The target is molybdopterin-guanine dinucleotide biosynthesis protein A, from the Terrabacteria group, and the binder is a nanobody.

Target sequence: MKNIEAVVLAAGYSSRAGAFKPGLDLGGKTVIERCLEGMLPLCDRVIVVGGYQIERLYQILAQYPSVEIVLNRRYVEGMFSSVKVGMSQAKAERILFTPGDHPLISQEVCRSLLRVDGDIVIPTFNGRKGHPVLLTRQIAQEILLENDDSNLRDYIQKKGYQTLAVTDEGILIDLDTKEDYQRIVERVRLTRGRG
Starting binder sequence: QVQLQESGGGLVQAGGSLRLSCAASGTISRVAVSGWYRQAPGKERELVAGIDDDGYTHYADSVKGRFTISRDNAKNTVYLQMNSLKPEDTAVYYCAVVVYSPRDENDLDSYWGQGTQVTVSS

Modelled complex:
């Protein structure tokens, strides 16, 4: 038993990408599949919080037995409602947390995070904070007790955290716009095409 | 709807003990987490202790080793045993309970008690 879980947010609609973002293709796998790739081998299970078009997440992720999809019906209320839904399902002592629009999370970054002993551990690249964030079970339970009008960033800032410097810029890369998608598609194609 | 009734507060001398109770009534769904908060005059409300549905507990550093949170699921009651009380523990103590909504197993509803005064004299 690894006593490690992941919480991944995939509940919202992003008009800036112009499509169902988790389902966009990145070199033969979807954005959400790419996001999970580095975490799946390390986790006892991966909790994906869905909302907008959740049926498509079920279709995409059916092949992964360790993935559990949880519906947040209140996803239009903002990201923190999805954070709370995901944290309510997590039971492992260590939790990797990320929005599902970060397709370049490497297994090696996740392993490095898991070697750090801290309540909240955030990877940095050239001083910039990225994902995934490592949380303890205690932190997940404290988040559930936070006021619904709060947000995760403010909670983390108030609580305090450790950083872990990494050399992988993938921790900073999210898919927000069509231009982001095109750039990330080309990056994945060049990397996977060599293999 | 859920109503929370706190009891067990009062005046106690330093070094003494109190046991707070928070009884939940009404339509009670599965509890995700319960906690005790406190607020002293002129200070922000702070989390004192929490307990989840598996019995996992956590405590503020200022109360570790002196306070114990527990839950009796059959009675829908959360307890805070407070030992070795200090004057700085003087505050209004609030119970908080987060439940899964009865209509949607993934929705969370939060409930708060009205608070019970704990006063620790030297």
């Amino acid at each position: 038993m690894k006593n490690i879980e992941a919480v991944v947010l995939a509940a919202g609609y992003s008009s800036r990408a112009g499509a169902f973002k988790p389902g966009l293709d990145l070199g033969g796998k979807t954005v959400i599949e790419r996001c999970l790739e580095g975490m799946l081998p390390l986790c006892d299970r991966v909790i994906v919080v869905g909302g907008y078009q959740i049926e498509r997440l079920y279709q995409i992720l059916a092949q992964y037995p360790s993935v559990e999809i949880v519906l947040n019906r209140r996803y239009v209320e903002g990201m923190f409602s999805s954070v709370k839904v995901g944290m309510s399902q997590a039971k492992a002592e260590r939790i990797l947390f990320t929005p599902g629009d970060h397709p370049l999370i490497s297994q090696e970054v996740c392993r490095s995070l898991l070697r750090v002993d801290g309540d909240i551990v955030i990877p940095t690249f050239n001083g910039r904070k990225g994902h995934p964030v490592l949380l303890t079970r205690q932190i997940a339970q404290e988040i559930l007790l936070e006021n619904d009008d709060s947000n995760l960033r403010d909670y983390i800032q108030k609580k305090g955290y450790q950083t872990l410097a990494v050399t992988d810029e993938g921790i900073l890369i999210d898919l927000d716009t069509k231009e982001d998608y095109q750039r990330i598609v080309e990056r994945v194609r060049l990397t996977r095409g060599r293999g | 709807q859920v109503q929370l009734q706190e009891s067990g507060g009062g005046l106690v001398q330093a070094g003494g003990s109190l046991r707070l109770s928070c009884a939940a009534s009404g339509t009670i769904s599965r509890v995700a987490v319960s906690g005790w908060y406190r607020q002293a005059p002129g200070k922000e409300r702070e989390l004192v202790a929490g307990i989840d549905d598996d019995g996992y507990t956590h405590y503020a550093d200022s109360v570790k080793g002196r306070f114990t949170i527990s839950r009796d699921n059959a009675k829908n009651t959360v307890y805070l045993q407070m030992n070795s009380l200090k004057p700085e523990d003087t505050a209004v103590y609030y119970c908080a309970v987060v439940v899964y909504s009865p209509r949607d197993e993934n929705d969370l509803d939060s409930y708060w008690g009205q608070g019970t005064q704990v006063t620790v004299s030297s």

Everything that follows, structures and outcomes alike, was computed; nothing here was measured in an assay. Residues are numbered sequentially along each chain as shown.

The first variant was G35E + Y56S. Gly35, in the binder's CDR1, made only slight contact with the target's Leu145, while Tyr56, in CDR2, packed against the target's Arg137. It was G35E + Y56S whose consequences came first, and predicted binding worsened by a large margin. The starting design was kept. The model could not place this variant with confidence, so there were no new contacts to read. A charged, larger side chain beside a leucine and the loss of an aromatic ring are both plausible causes, but the pair can't be separated.

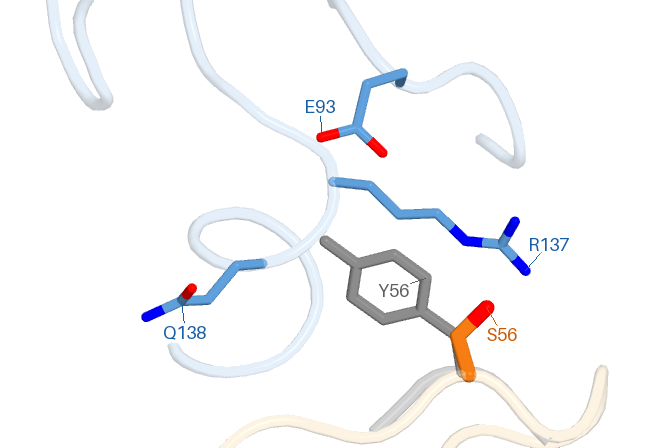
Close-up of Y56S laid onto the earlier design's pose, with the old side chain in gray, the new one in orange and the target's Glu93, Arg137 and Gln138 in blue. Dashes in these pictures mark polar contacts in a single prediction; the text follows the consensus of the predictions, so the two can differ.

Next came D52Y + Y100F. Asp52, in CDR2, formed a salt bridge with the target's Arg137 and packed on Gln141. Tyr100, in CDR3, used its side chain to hydrogen-bond to the backbone of the target's Ser88. If D52Y + Y100F was made, the binder was predicted to bind the target far worse, so the start remained the best design so far. Again no trustworthy pose emerged. Tyrosine can't replace aspartate's negative charge, and phenylalanine lacks the hydroxyl; either loss may have mattered.

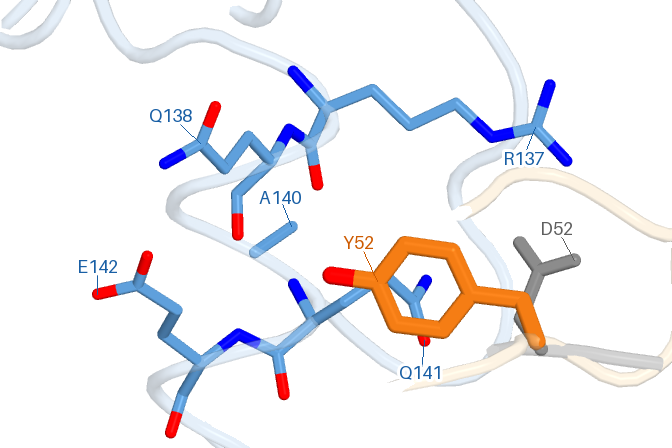
Close-up of D52Y laid onto the earlier design's pose, with the target's Arg137, Gln138, Ala140, Gln141 and Glu142.

The third variant carried a single replacement, A32V, in CDR1. Ala32 had no lasting contact with the target. Consider A32V, which tended to improve binding in the predictions, and by a lot; it became the best design so far. Val32 now packed on the target's Ser88, and the binder's Tyr100 gained hydrogen bonds to Ser88 and Gln89. The likely reason is modest: a somewhat larger nonpolar side chain filled space that alanine had left.

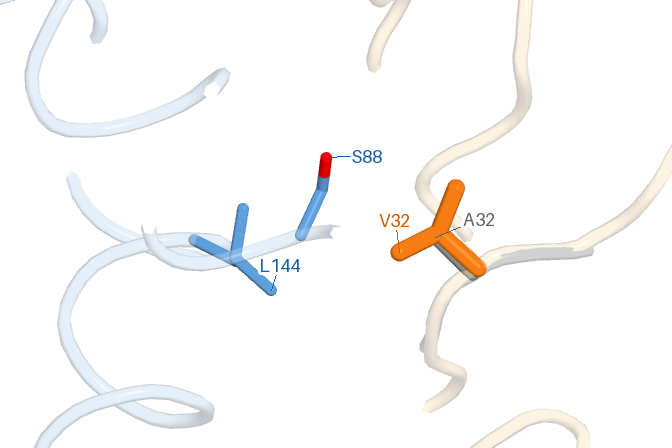
Close-up of A32V, with the target's Ser88 and Leu144.

On that background came D107G + L108Y, both in CDR3. Asp107 packed on the target's Arg74 and formed a salt bridge with it. Leu108 packed on Lys84 and Ser88, and its backbone hydrogen-bonded to Arg74. With D107G + L108Y, the overall complex seemed much more loosely bound in the model, and the A32V design stayed in front. Gly107 touched nothing steadily, Tyr108 kept only Lys84, and Tyr100 lost its contacts with Ser88 and Gln89. Losing the negative charge opposite an arginine probably hurt, though the tyrosine may share the blame.

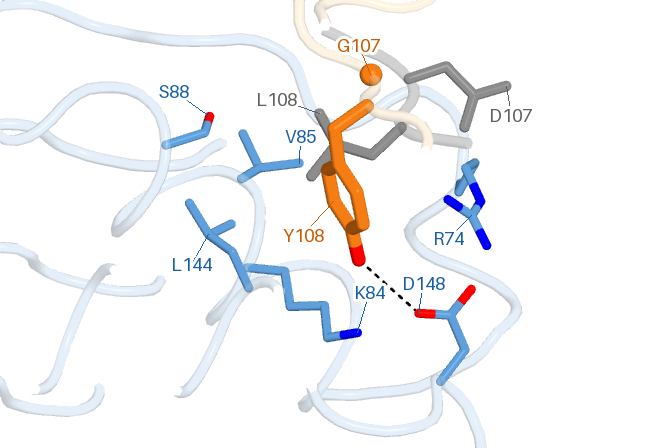
Close-up of D107G and L108Y, with the target's Arg74, Lys84, Val85, Ser88, Leu144 and Asp148.

Then Y56F + D107E was tried. Tyr56 hydrogen-bonded to the target's Glu93 and packed on Glu93, Arg137 and Gln141; Asp107 held Arg74 as before. As long as Y56F + D107E was included, the binder was expected to track the best design so far closely, and that design was not replaced. Phe56 packed on Arg137 and Gln138, without the hydrogen bond, and Glu107 kept both the packing and the salt bridge. The aromatic ring and the negative charge, both preserved, may be what counted.

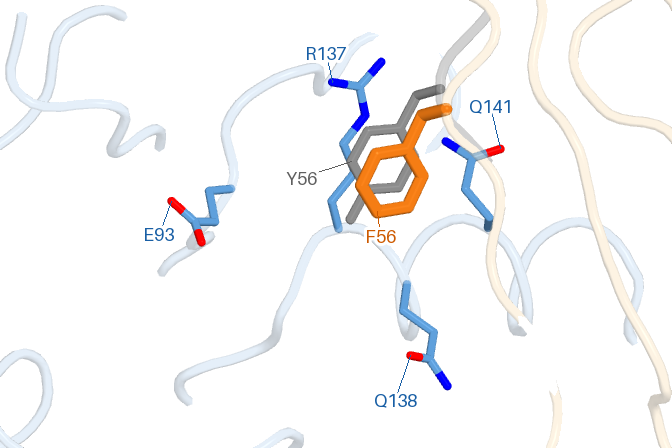
Close-up of Y56F, with the target's Glu93, Arg137, Gln138 and Gln141.

D107E was also tested alone, from the same parent, where Asp107 made its salt bridge with the target's Arg74. The D107E variant bound the target about equally, probably, and the A32V design was still the one carried forward. Glu107 reproduced the contacts with Arg74, while Asp52 stopped packing on Gln141. Glutamate has the same charge on a longer side chain, which fits the even result.

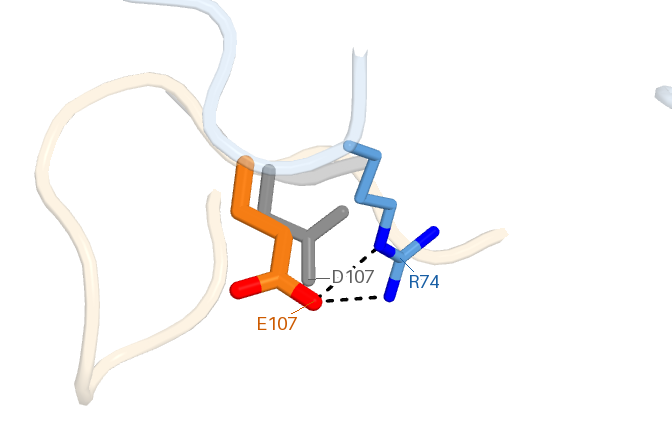
Close-up of D107E, with the target's Arg74.

L108I followed. Leu108 still packed on the target's Lys84 and Ser88, with its backbone hydrogen-bonded to Arg74. It was L108I whose consequences were modelled here, and predicted binding worsened, plainly though not drastically; the best design so far stood. Ile108 kept the backbone bond and Lys84 but lost Ser88, and Asn106 no longer packed on Val70. The two side chains are equally greasy, so the difference probably lay in shape.

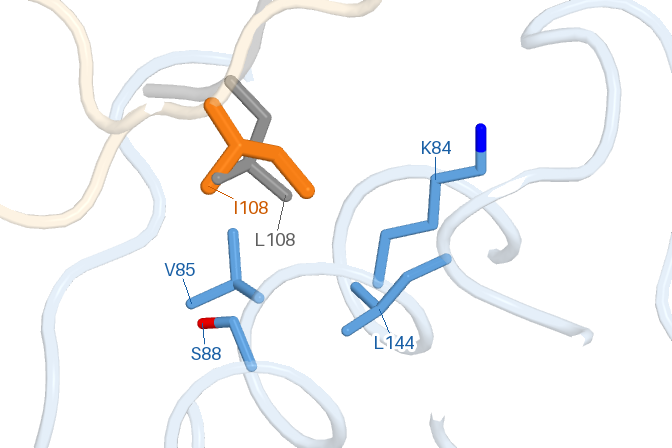
Close-up of L108I, with the target's Lys84, Val85, Ser88 and Leu144.

G35L returned to the CDR1 glycine that lay lightly against the target's Leu145. If G35L was made, the binder was predicted to bind far worse, and it was set aside. The variant had no reliable pose. Leucine is nonpolar, like its would-be neighbour, so size is the likelier problem: there may be no room here for a large side chain.

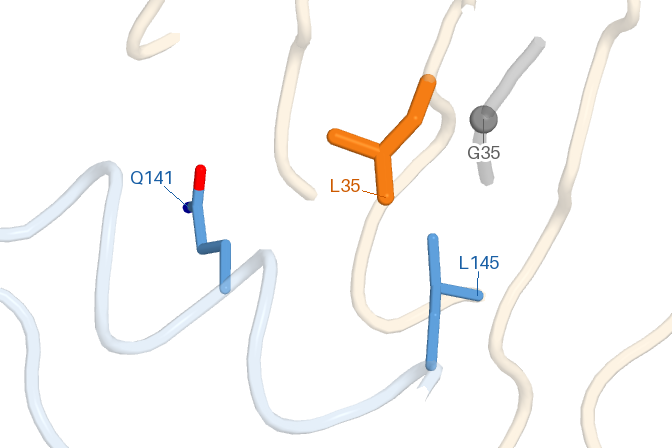
Close-up of G35L, with the target's Gln141 and Leu145.

The next variant was D54G + E105S. Asp54, in CDR2, formed salt bridges with the target's Lys91 and Arg137; Glu105, in CDR3, had no steady contact. Consider D54G + E105S, which tended to improve binding in the predictions, and it became the best design so far. Gly54 only grazed Arg137 and Ser105 still touched nothing steadily, yet Tyr56 now packed on Gln138 and the side chain of Asp107 hydrogen-bonded to the backbone of Arg73. The contacts don't say which replacement helped, but Asp52 still held Arg137, so the charge at 54 may have been dispensable.

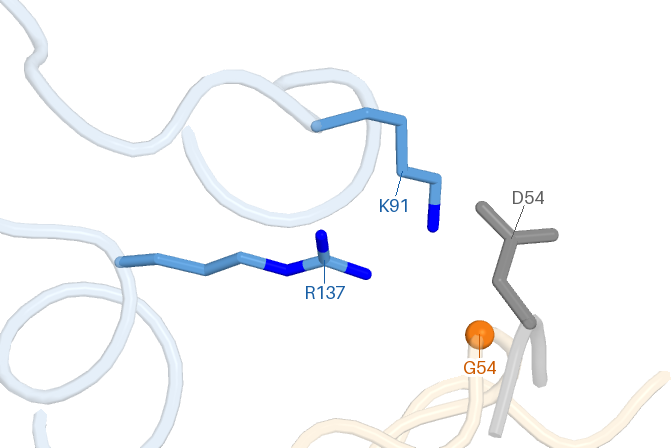
Close-up of D54G, with the target's Lys91 and Arg137.

From this new parent came Y56F + D109G. Tyr56 packed on the target's Glu93, Arg137 and Gln138, with its backbone hydrogen-bonded to Gln141. Asp109, in CDR3, formed a salt bridge with Arg74. With Y56F + D109G, the overall complex seemed more loosely bound in the model, and the parent was kept. Phe56 retained most of its contacts, but Gly109 had none, and the side-chain bonds from Tyr37 and Tyr100 to the backbones of Leu145 and Ser88 disappeared. The lost charge at 109 is a reasonable suspect, not a proven one.

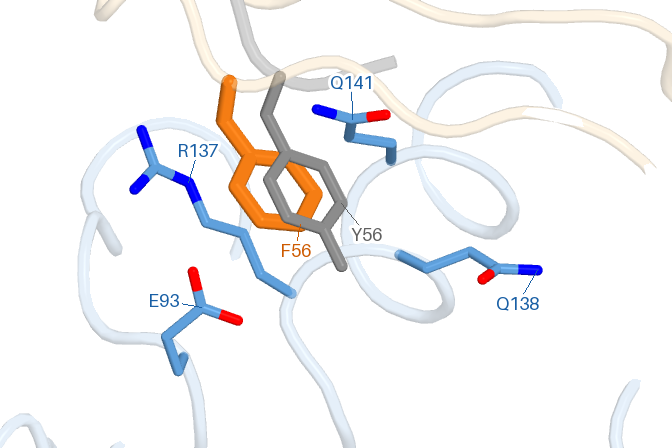
Close-up of Y56F on the later parent, with the target's Glu93, Arg137, Gln138 and Gln141.

S34N + Y56E came next. Ser34, in CDR1, made slight contact with the target's Leu145, and Tyr56 had the contacts just described. As long as S34N + Y56E was included, the binder was expected to underperform the best design so far by a wide margin, so nothing changed. No pose could be trusted. Glutamate lacks tyrosine's ring and would bring negative charge near Glu93, a likely handicap, though S34N can't be cleared.

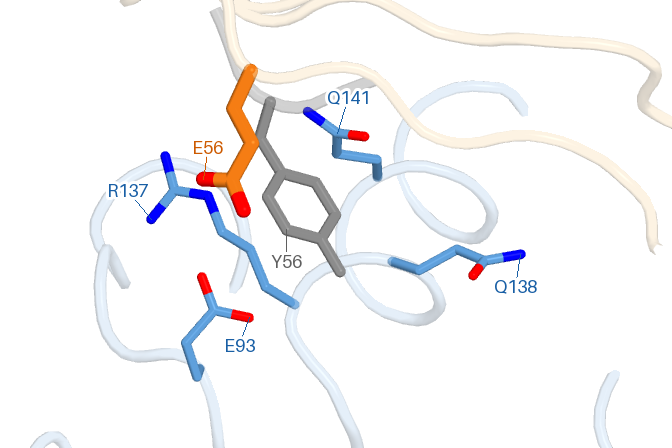
Close-up of Y56E, with the target's Glu93, Arg137, Gln138 and Gln141.

A96L changed a small CDR3 residue that just reached the target's Leu145. The A96L variant bound the target far worse, probably, and was not carried forward. Leu96 did pack on Leu145, but Asn106 lost its hydrogen bond to Gln89 and Asp107 its bond to the backbone of Arg73. The extra bulk may have shifted the rest of CDR3, costing more than one greasy contact returned.

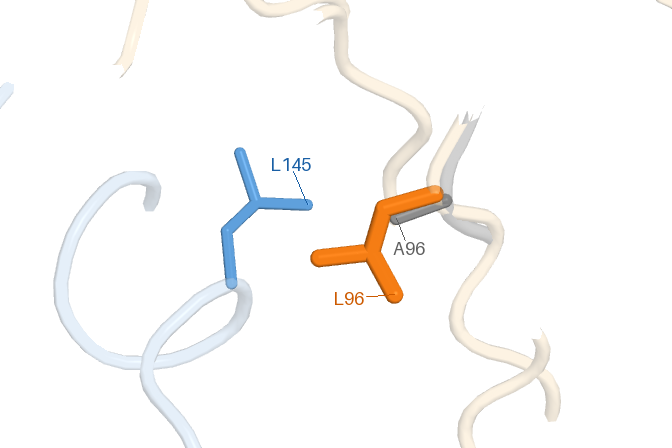
Close-up of A96L, with the target's Leu145.

I51L + D52S moved back to CDR2. Ile51 lightly touched the target's Gln141; Asp52 made a salt bridge with Arg137 and both packed on and hydrogen-bonded to Gln141. It was I51L + D52S whose consequences were computed here, and predicted binding worsened greatly, leaving the best design so far in place. The model settled on no dependable pose. Serine is polar but uncharged, so it can't form the salt bridge, the likelier of the two causes.

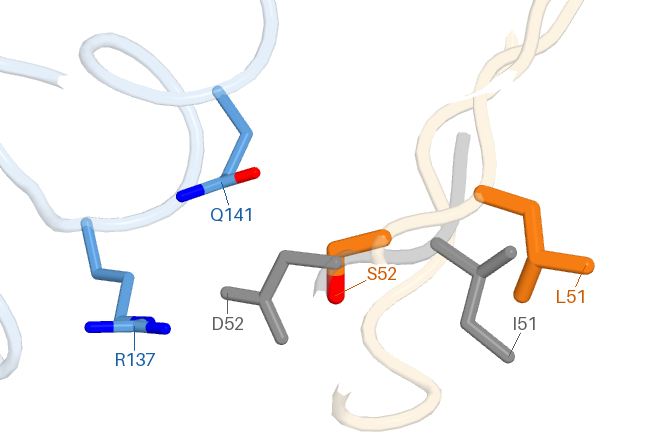
Close-up of I51L and D52S, with the target's Arg137 and Gln141.

D52G + Y56F tested the same aspartate, with the same contacts to the target's Arg137 and Gln141, alongside Tyr56. If D52G + Y56F was made, the binder was predicted to bind far worse, and the parent stayed. Gly52 scarcely met Gln141, while Phe56 packed on Arg137, Gln138 and Gln141. The backbone of Asp53 picked up a hydrogen bond to Arg137, but His58 lost one to Gln141. Losing the charge at 52 probably outweighed the gain.

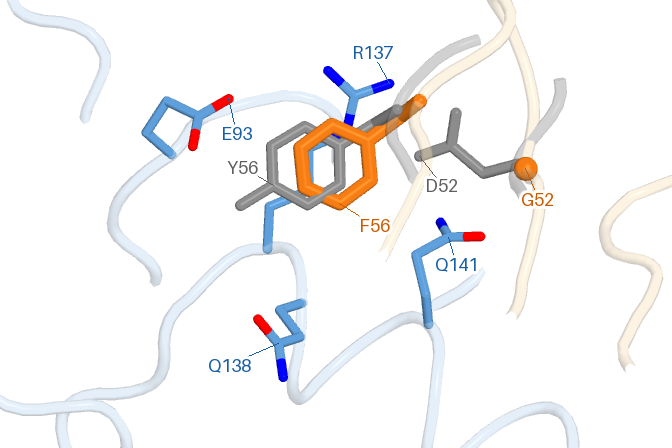
Close-up of D52G and Y56F, with the target's Glu93, Arg137, Gln138 and Gln141.

G50T altered a CDR2 glycine that only skimmed the target's Gln141. Consider G50T, which tended to improve binding in the predictions; it became the best design so far. Thr50 packed on Gln141 and hydrogen-bonded to it. His58 exchanged its contacts with Gln141 for a hydrogen bond to Gln138, and Tyr37 lost its bond to the backbone of Leu145. A small side chain with a hydroxyl plausibly suited the polar glutamine.

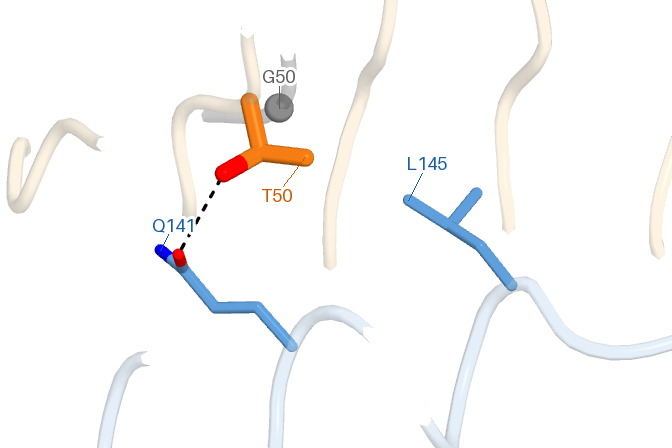
Close-up of G50T, with the target's Gln141 and Leu145.

D52V was made on that design, where Asp52 still paired with the target's Arg137 and bonded to Gln141. With D52V, the overall complex seemed far more loosely bound in the model, and the G50T design was retained. No credible pose was found. Valine has neither charge nor hydrogen-bonding groups in its side chain, so it could replace neither polar contact.

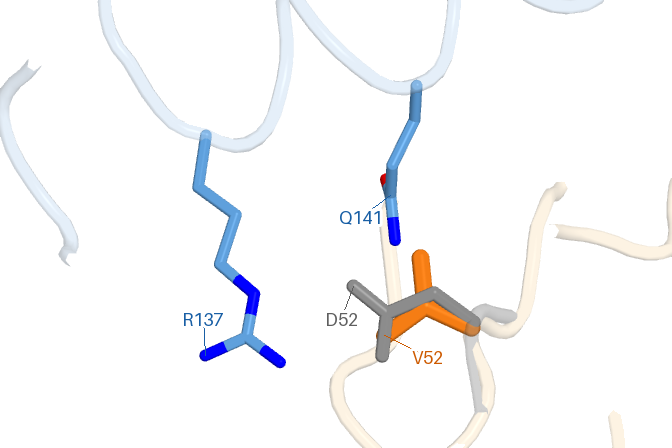
Close-up of D52V laid onto the earlier design's pose, with the target's Arg137 and Gln141.

The overall best was therefore the design carrying A32V, D54G, E105S and G50T, predicted to bind far better than the start.

Final binder sequence: QVQLQESGGGLVQAGGSLRLSCAASGTISRVVVSGWYRQAPGKERELVATIDDGGYTHYADSVKGRFTISRDNAKNTVYLQMNSLKPEDTAVYYCAVVVYSPRDSNDLDSYWGQGTQVTVSS

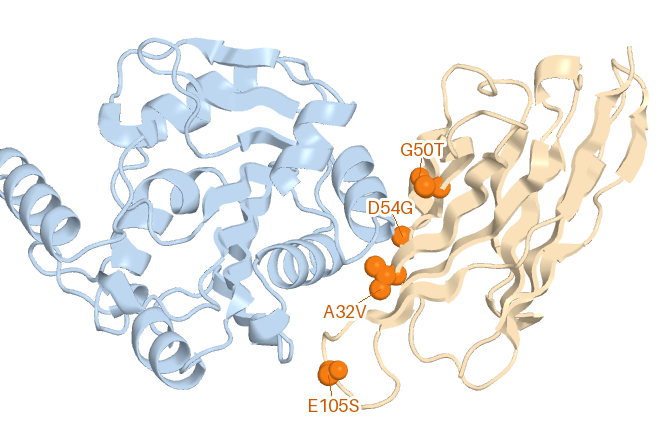
The whole final complex, with the target in pale blue, the binder in pale orange, and the side chains that differ from the start as orange spheres.

What does this target want from a binder? The predictions favor negative charge opposite its arginines. Asp52 faces Arg137, and every replacement there did badly, including valine on its own. At 107, facing Arg74, aspartate and glutamate served equally; glycine fared badly, but alongside L108Y. Asp109 also pairs with Arg74 and seems worth keeping, though it was tested only in company. Not every acid is needed: Asp54 could go, at least together with E105S.

Around Ser88, Gln89 and Lys84, the predictions favor valine at 32, leucine at 108 and, more tentatively, tyrosine at 100. Near Gln141, threonine at 50 is preferred to glycine. Position 56 seems to want an aromatic ring: phenylalanine passed in one pairing, while serine and glutamate sat in pairs that failed. Close to Leu145, the advice is to avoid bulk, keeping glycine at 35 and alanine at 96. A new contact is worth having only if its neighbours keep theirs.